# Antibody mutations against a bacterial helix-turn-helix domain protein

A glutamate in a loop between helices marks this site on the target, a bacterial helix-turn-helix domain protein. All three heavy-chain CDRs of the starting antibody Fv converge on it.

Target sequence: MAKRLNQDTIIKLGHKIRIERQKRKMSQEKLAELAELNRNFVGMVERGETNITVKNIESIANAFEINIHELFVFII

Starting design: VH: QVQLQQSAAELARPGASVKMSCKASGYTFTDHAMHWIKQRPGQGLEWIGYIWPGSGYTEYNQKFRDKTTLTADKSSSTAYMQLSSLTSEDSAVYYCARLQYGYSRRLYWGQGTLVTVSA VL: QAVVTQESALTTSPGETVTLTCRSSTGAVADGRRVNWVQEKPDHLFTGLIGGGNIRIPGVPARFSGSLIGDKAALTITGAQTEDEAIYFCALRLSGHLVFGGGTKLTVL

Co-folded model of the target and the binder:
């Protein structure tokens, strides 16, 4: 049960991250640079292919200049 | 080293438009949002909105959406705000500001542009 | 929607410790990293003091500190000086936007 909920949330979070990046016309490379993450990792996160730590979520939120909880405001 | 230099004071008639500028230096202009803030005498501060200069992406306080237009010129590292259909309620000092995120989360301010709307 | 509340005025004396507070109607101030403190001096001179709730901006005197006290953000001036007479705003980051308090006028007599 928890694993299924985490999988769904990880996919929705990845979609949200991609949308927020594209609004700003950031490449995945630029987001990785600003968040101090690996470019391939950013790609995997956006596709929902990997787990992501709260630290990494916060780094991404900071790169977008939004609060961390805003990354969890998914499209209904 | 972050500096935000704003344009000179504006005097305008009701119904007119004004466009003010904010020239940024000391950082990569396109990597950060530029915020705009209104201060009426004795009334504190109101957030107007921001622009991401690299893309032109904007978000506005709903109160100002029909009043303001935010733009940016990447080649000159300059952000602009236009106020339209001026009324006396638009007489204020307007600031550009950059909010740094991450570890420090600092707020850098321009010196302000006074707009006076009089008949 | 969010309303950010600050004391309208406070009076202190040189050498005294004074604490200014900032509260939001939604409780969002509890994430102290959302809060910045700025000082306004005459002729609309705004100076950033505290970012991320507790990080002094370079050049800001050590007597200024930011903290979280319950559901309020606090700016404490330890050993207030006459030049600290100013208006102090808290700025809350909310949904990518900024919401300002009404400002606290600090008088140092």
């Amino acid at each position: 049960m928890a694993k299924r909920l985490n999988q769904d949330t990880i996919i929705k979070l990845g979609h949200k991250i991609r949308i927020e990046r594209q609004k700003r016309k950031m490449s995945q490379e630029k987001l990785a640079e600003l968040a101090e993450l690996n470019r391939n990792f950013v790609g995997m996160v956006e596709r929902g292919e990997t787990n992501i730590t709260v630290k990494n979520i916060e780094s991404i939120a900071n790169a977008f200049e939004i609060n961390i909880h805003e990354l969890f405001v998914f499209i209904i | 080293q972050v500096q935000l230099q704003q344009s000179a004071a504006e005097l305008a008639r009701p119904g007119a438009s004004v466009k003010m500028s904010c020239k940024a230096s000391g950082y990569t202009f396109t990597d950060h949002a530029m915020h705009w803030i209104k201060q009426r005498p004795g009334q504190g501060l109101e957030w107007i909105g921001y622009i991401w200069p690299g893309s032109g992406y904007t978000e506005y306080n709903q109160k100002f959406r029909d009043k303001t237009t935010l733009t940016a010129d990447k080649s000159s590292s300059t952000a602009y705000m236009q106020l339209s259909s001026l009324t006396s309620e638009d007489s204020a000092v307007y600031y550009c500001a950059r909010l740094q995120y991450g570890y420090s989360r600092r707020l850098y301010w321009g010196q302000g542009t006074l707009v006076t709307v009089s008949a | 929607q969010a309303v950010v509340t600050q004391e309208s005025a406070l009076t202190t004396s040189p050498g005294e410790t004074v604490t200014l507070t900032c509260r939001s109607s939604t409780g969002a101030v509890a994430d102290g990293r959302r809060v910045n403190w700025v000082q306004e001096k005459p002729d609309h001179l705004f100076t950033g003091l505290i970012g991320g709730g507790n990080i002094r901006i370079p050049g800001v005197p050590a007597r200024f500190s930011g903290s979280l006290i319950g559901d309020k953000a606090a700016l404490t001036i330890t050993g207030a000086q006459t030049e600290d007479e100013a208006i102090y705003f808290c700025a809350l980051r909310l949904s990518g936007h900024l919401v300002f308090g009404g400002g606290t006028k600090l008088t140092v007599l």

HC and LC denote the antibody's heavy and light chains, each numbered sequentially. All structures are computed, and each outcome reflects a prediction model's assessment of the interface, not a measurement.

## Mutant 1

Q: What does LC Ser95Tyr do in CDR-L3?

A: The predicted effect is neutral, so serine stays. Serine only grazes target Asn67 and Glu70, and tyrosine, despite its size, merely brushes Glu70.

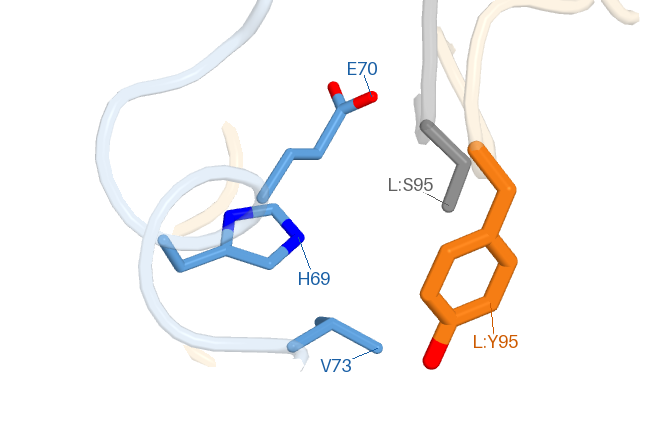
LC Ser95Tyr, with the old side chain gray, the new one orange, and target His69, Glu70 and Val73 blue. In every panel, a dashed line is a polar contact in that particular model; the description keeps to bonds found in a majority of the models.

## Mutant 2

Q: How does HC Leu99Tyr fare in CDR-H3?

A: It ranks worse than the starting design and is dropped. Leucine lightly touches target Glu65, while the tyrosine mutant cannot be placed reliably. There may be too little room for a ring.

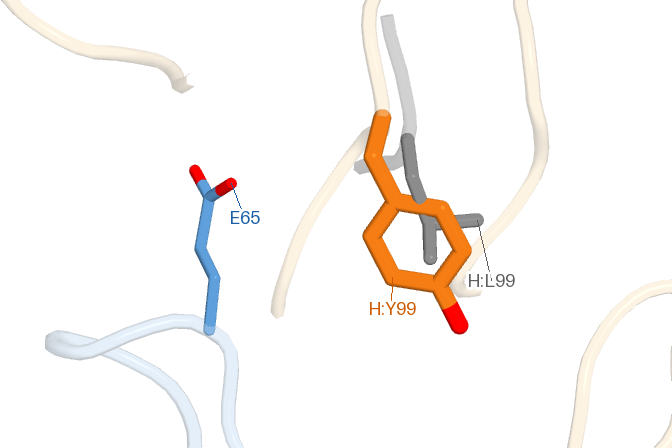
HC Leu99Tyr, overlaid on the earlier design's pose, with target Glu65.

## Mutant 3

Q: What follows from exchanging aromatics in CDR-H2 with HC Trp52Tyr?

A: Binding is predicted to weaken, so tryptophan stays. It rests against target Arg24, Met26, Phe64 and Glu65. Tyrosine's placement is uncertain, and its single ring probably cannot cover that patch.

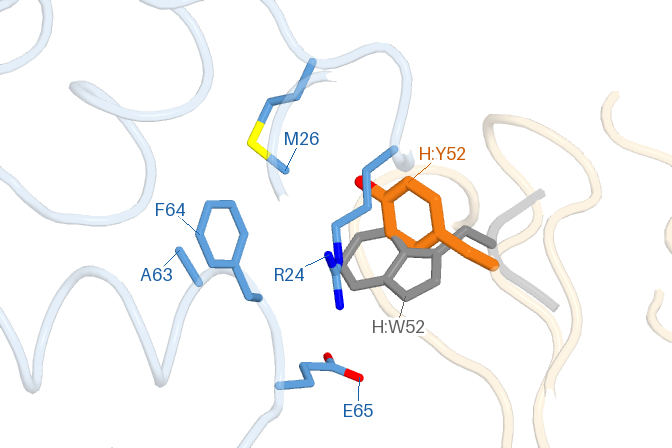
HC Trp52Tyr with target Arg24, Met26, Phe64 and Glu65.

## Mutant 4

Q: How does HC Ser55Arg, also in CDR-H2, compare?

A: It is inferior by the score and is discarded. Serine hydrogen-bonds to the backbone of target Lys23 and lies against Arg24 and Lys25. Arginine has no dependable pose, perhaps because a long, positive side chain suits this basic stretch poorly.

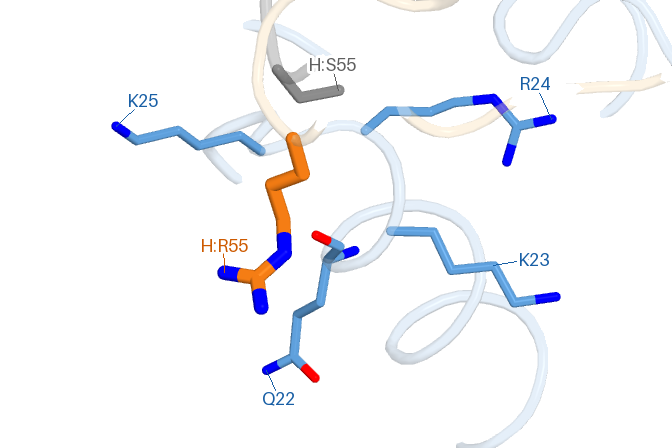
HC Ser55Arg with target Lys23, Arg24 and Lys25.

## Mutant 5

Q: What happens when LC Arg34Gln removes a charge from CDR-L1?

A: The mutant ranks better and becomes the best design so far. Arginine lies against target Asn67 and hydrogen-bonds to His69, whereas glutamine only skims both. LC Arg93 gains packing against Asn67, and LC Gly96 loses its backbone hydrogen bond to target Glu70. These contacts do not readily explain the improvement.

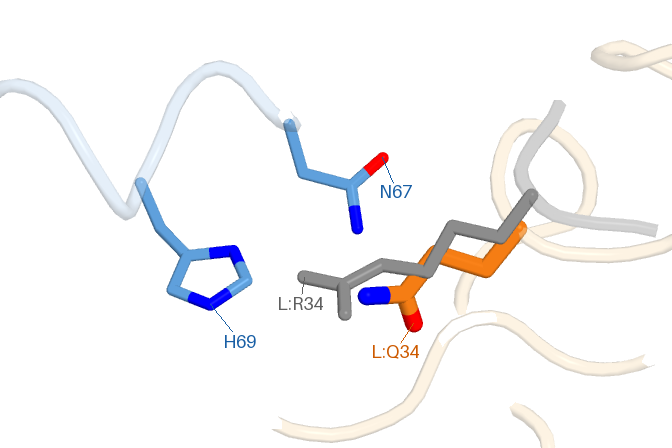
LC Arg34Gln with target Asn67 and His69.

## Mutant 6

Q: With LC Gln34 carried forward, what does HC His32Lys do in CDR-H1?

A: The predicted effect is strongly negative, and histidine stays. It hydrogen-bonds to target Glu65. Lysine could in principle pair with that acid, but its position is unresolved, suggesting that the ring's geometry matters more than charge.

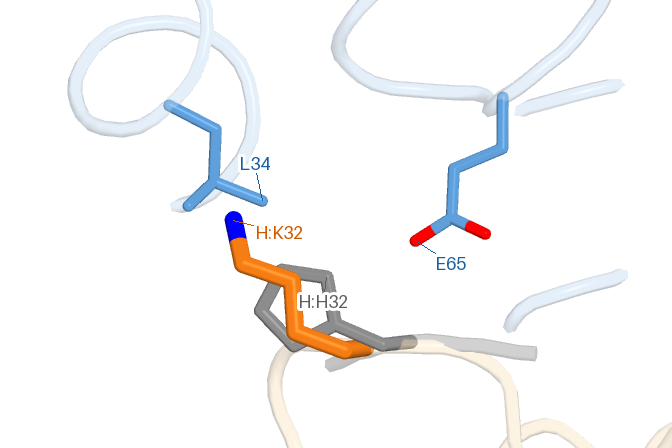
HC His32Lys with target Leu34 and Glu65.

## Mutant 7

Q: How does a neutral amide, HC Ser55Asn, perform in CDR-H2?

A: It ranks far worse and is dropped. Serine's hydrogen bond to the target Lys23 backbone gives way to an uncertain pose. Asparagine can also donate hydrogen bonds, so its extra bulk is a plausible cause.

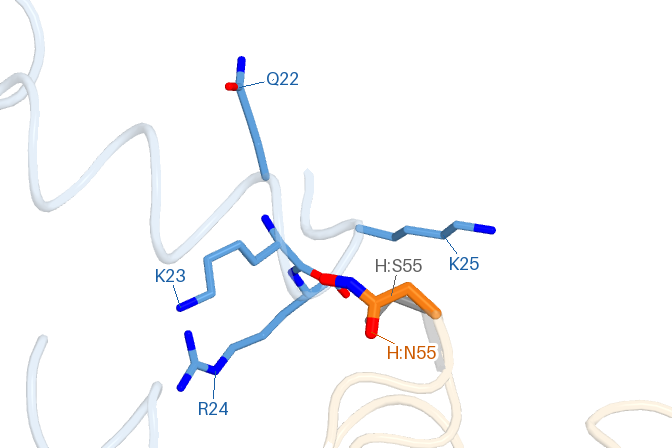
HC Ser55Asn beside target Gln22 through Lys25.

## Mutant 8

Q: What comes of lengthening a CDR-H1 acid with HC Asp31Glu?

A: Binding is predicted to weaken sharply, so aspartate remains. It sits against target Lys30 and forms a salt bridge with it, while glutamate has no trustworthy placement. Negative charge alone is apparently insufficient.

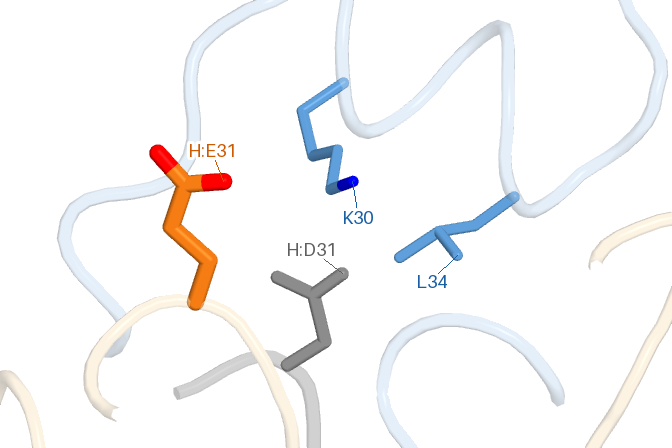
HC Asp31Glu with target Lys30 and Leu34.

## Mutant 9

Q: How does HC Trp52Tyr fare now that LC Gln34 is present?

A: It is far inferior by the score and is again rejected. Tryptophan's broad contact with target Arg24, Met26, Phe64 and Glu65 has no reliably modelled replacement. The preference for the larger ring holds in both backgrounds.

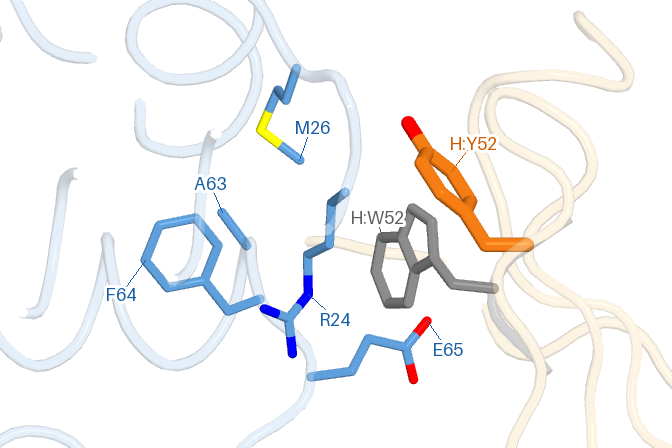
HC Trp52Tyr beside target Arg24, Met26, Phe64 and Glu65.

## Mutant 10

Q: What if HC Asp31Gly removes that CDR-H1 side chain altogether?

A: The mutant ranks far worse and is set aside. Glycine cannot form the salt bridge to target Lys30, and the pose becomes doubtful. Together with the glutamate result, this suggests that both charge and length matter.

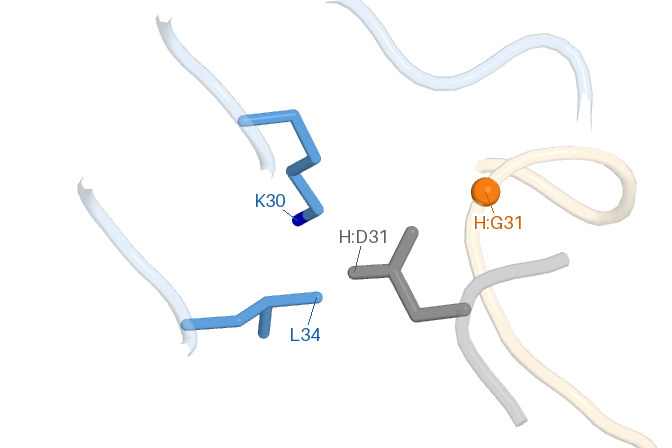
HC Asp31Gly with target Lys30 and Leu34.

## Mutant 11

Q: What does an acid in CDR-H2, HC Ser55Asp, bring?

A: A large negative effect is predicted, so serine is kept. It nestles against target Lys23, Arg24 and Lys25, where aspartate finds no clear position despite its complementary charge. Positive, neutral and negative replacements all lose, which points to a size limit.

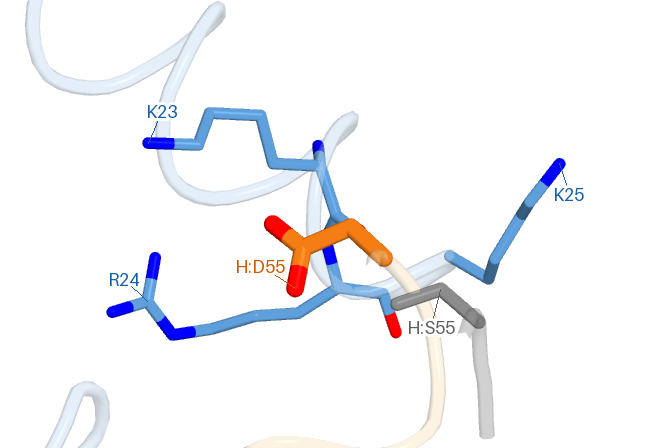
HC Ser55Asp with target Lys23, Arg24 and Lys25.

## Mutant 12

Q: How does HC Trp52Glu, an acid in place of a CDR-H2 aromatic, rank?

A: It ranks far worse and is discarded. Glutamate might attract target Arg24, but it cannot be placed with confidence. Like tyrosine, it probably lacks the broad surface that tryptophan lays across Arg24, Met26 and Phe64.

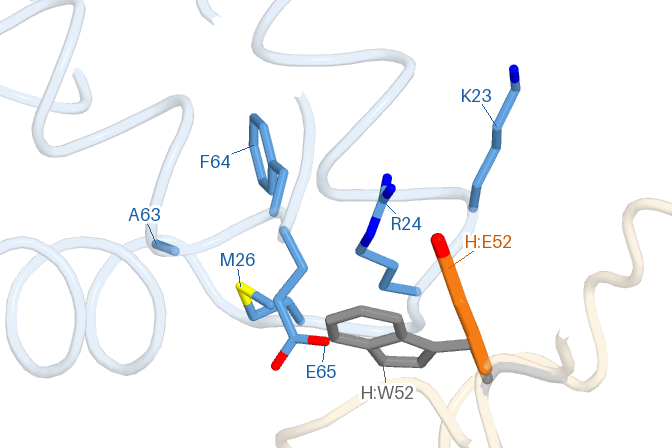
HC Trp52Glu, overlaid on the earlier design's pose, with target Arg24, Met26, Phe64 and Glu65.

## Mutant 13

Q: What is the effect of HC Leu99Lys in CDR-H3?

A: It is predicted to weaken binding, and leucine stays. Leucine hardly reaches target Glu65 and lysine's pose is unreliable, so contacts explain little. Since tyrosine also loses, leucine may help support the loop's shape.

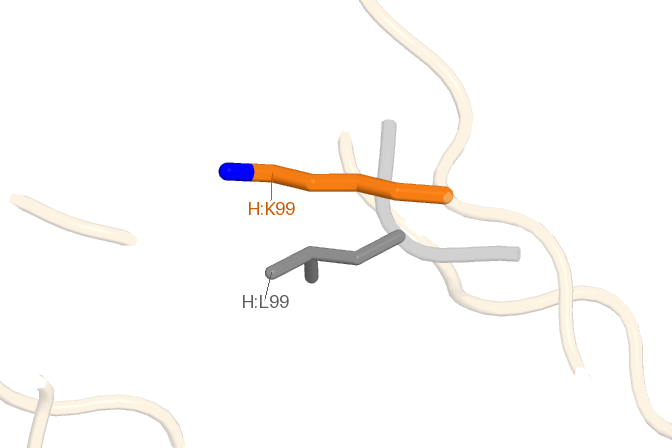
HC Leu99Lys, overlaid on the earlier design's pose, with no target residue near enough to draw.

## Mutant 14

Q: What happens when LC Arg93Thr shortens a CDR-L3 side chain?

A: The predicted effect is positive, and the mutation joins LC Gln34 in the best design so far. Arginine lies against target Asn67 and forms a salt bridge with Glu70. Threonine instead makes backbone and side-chain hydrogen bonds to Asn67.

Elsewhere, LC Ser95 gains a backbone hydrogen bond to target Glu70, LC Gln34 settles against target Asn67, and HC Asp31 meets target Leu34. HC Ser55 loses its bond to the target Lys23 backbone. A short polar residue may let the light chain sit closer, outweighing the lost salt bridge.

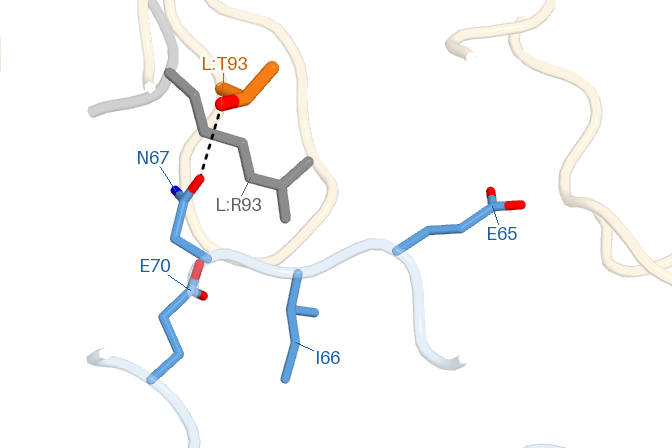
LC Arg93Thr with target Glu65, Ile66, Asn67 and Glu70.

## Mutant 15

Q: What does LC Ser95Tyr do alongside LC Gln34 and LC Thr93?

A: It is predicted to strengthen binding and is kept. Serine now makes backbone and side-chain hydrogen bonds to target Glu70. Tyrosine retains the backbone bond and lays its ring against Glu70 and Val73, while LC Gln34 gains packing against target His69. This mutation is neutral in the starting design, so the intervening changes probably bring the ring within reach of that surface.

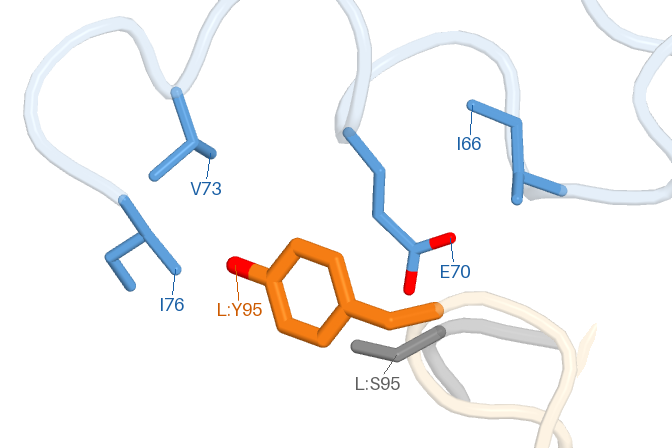
LC Ser95Tyr with target Ile66, Glu70, Val73 and Ile76.

## The overall best design

LC Arg34Gln/Arg93Thr/Ser95Tyr, with the heavy chain unchanged, ranks far better than the start, and its interface is predicted with confidence.

Final design: VH: QVQLQQSAAELARPGASVKMSCKASGYTFTDHAMHWIKQRPGQGLEWIGYIWPGSGYTEYNQKFRDKTTLTADKSSSTAYMQLSSLTSEDSAVYYCARLQYGYSRRLYWGQGTLVTVSA VL: QAVVTQESALTTSPGETVTLTCRSSTGAVADGRQVNWVQEKPDHLFTGLIGGGNIRIPGVPARFSGSLIGDKAALTITGAQTEDEAIYFCALTLYGHLVFGGGTKLTVL

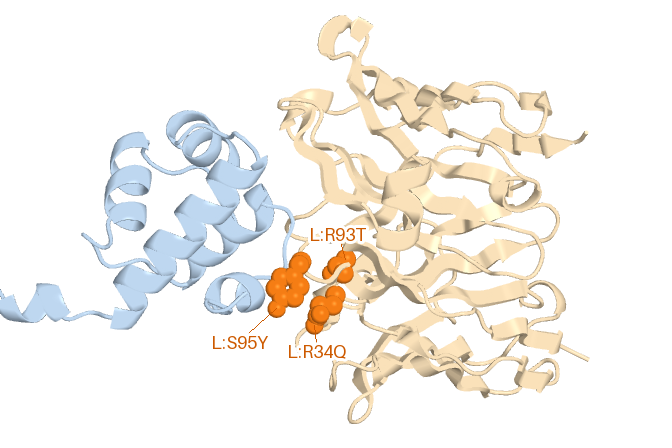
The whole final complex, with the target pale blue, the antibody pale orange and the mutated side chains as orange spheres.

## What this target wants from a binder

The predictions favor surrounding target Glu65 with hydrogen bonds from HC His32 and the HC Ala33 backbone, plus the broad ring of HC Trp52, which also covers target Arg24 and Phe64. They prefer a short acid at HC 31 for target Lys30, a small serine at HC 55 beside the target Arg24 backbone, and leucine at HC 99. HC Tyr57 and HC Tyr101 add packing, and salt bridges join HC Glu59 to target Lys23 and LC Arg33 to target Glu58, though no mutant tests these.

Around target Asn67, His69, Glu70 and Val73, the predictions favor neutral polar side chains over arginine at LC 34 and LC 93 and, with those in place, tyrosine at LC 95. They argue against shrinking HC Trp52, enlarging HC Ser55, resizing HC Asp31, or adding a charge merely because an opposite one lies nearby.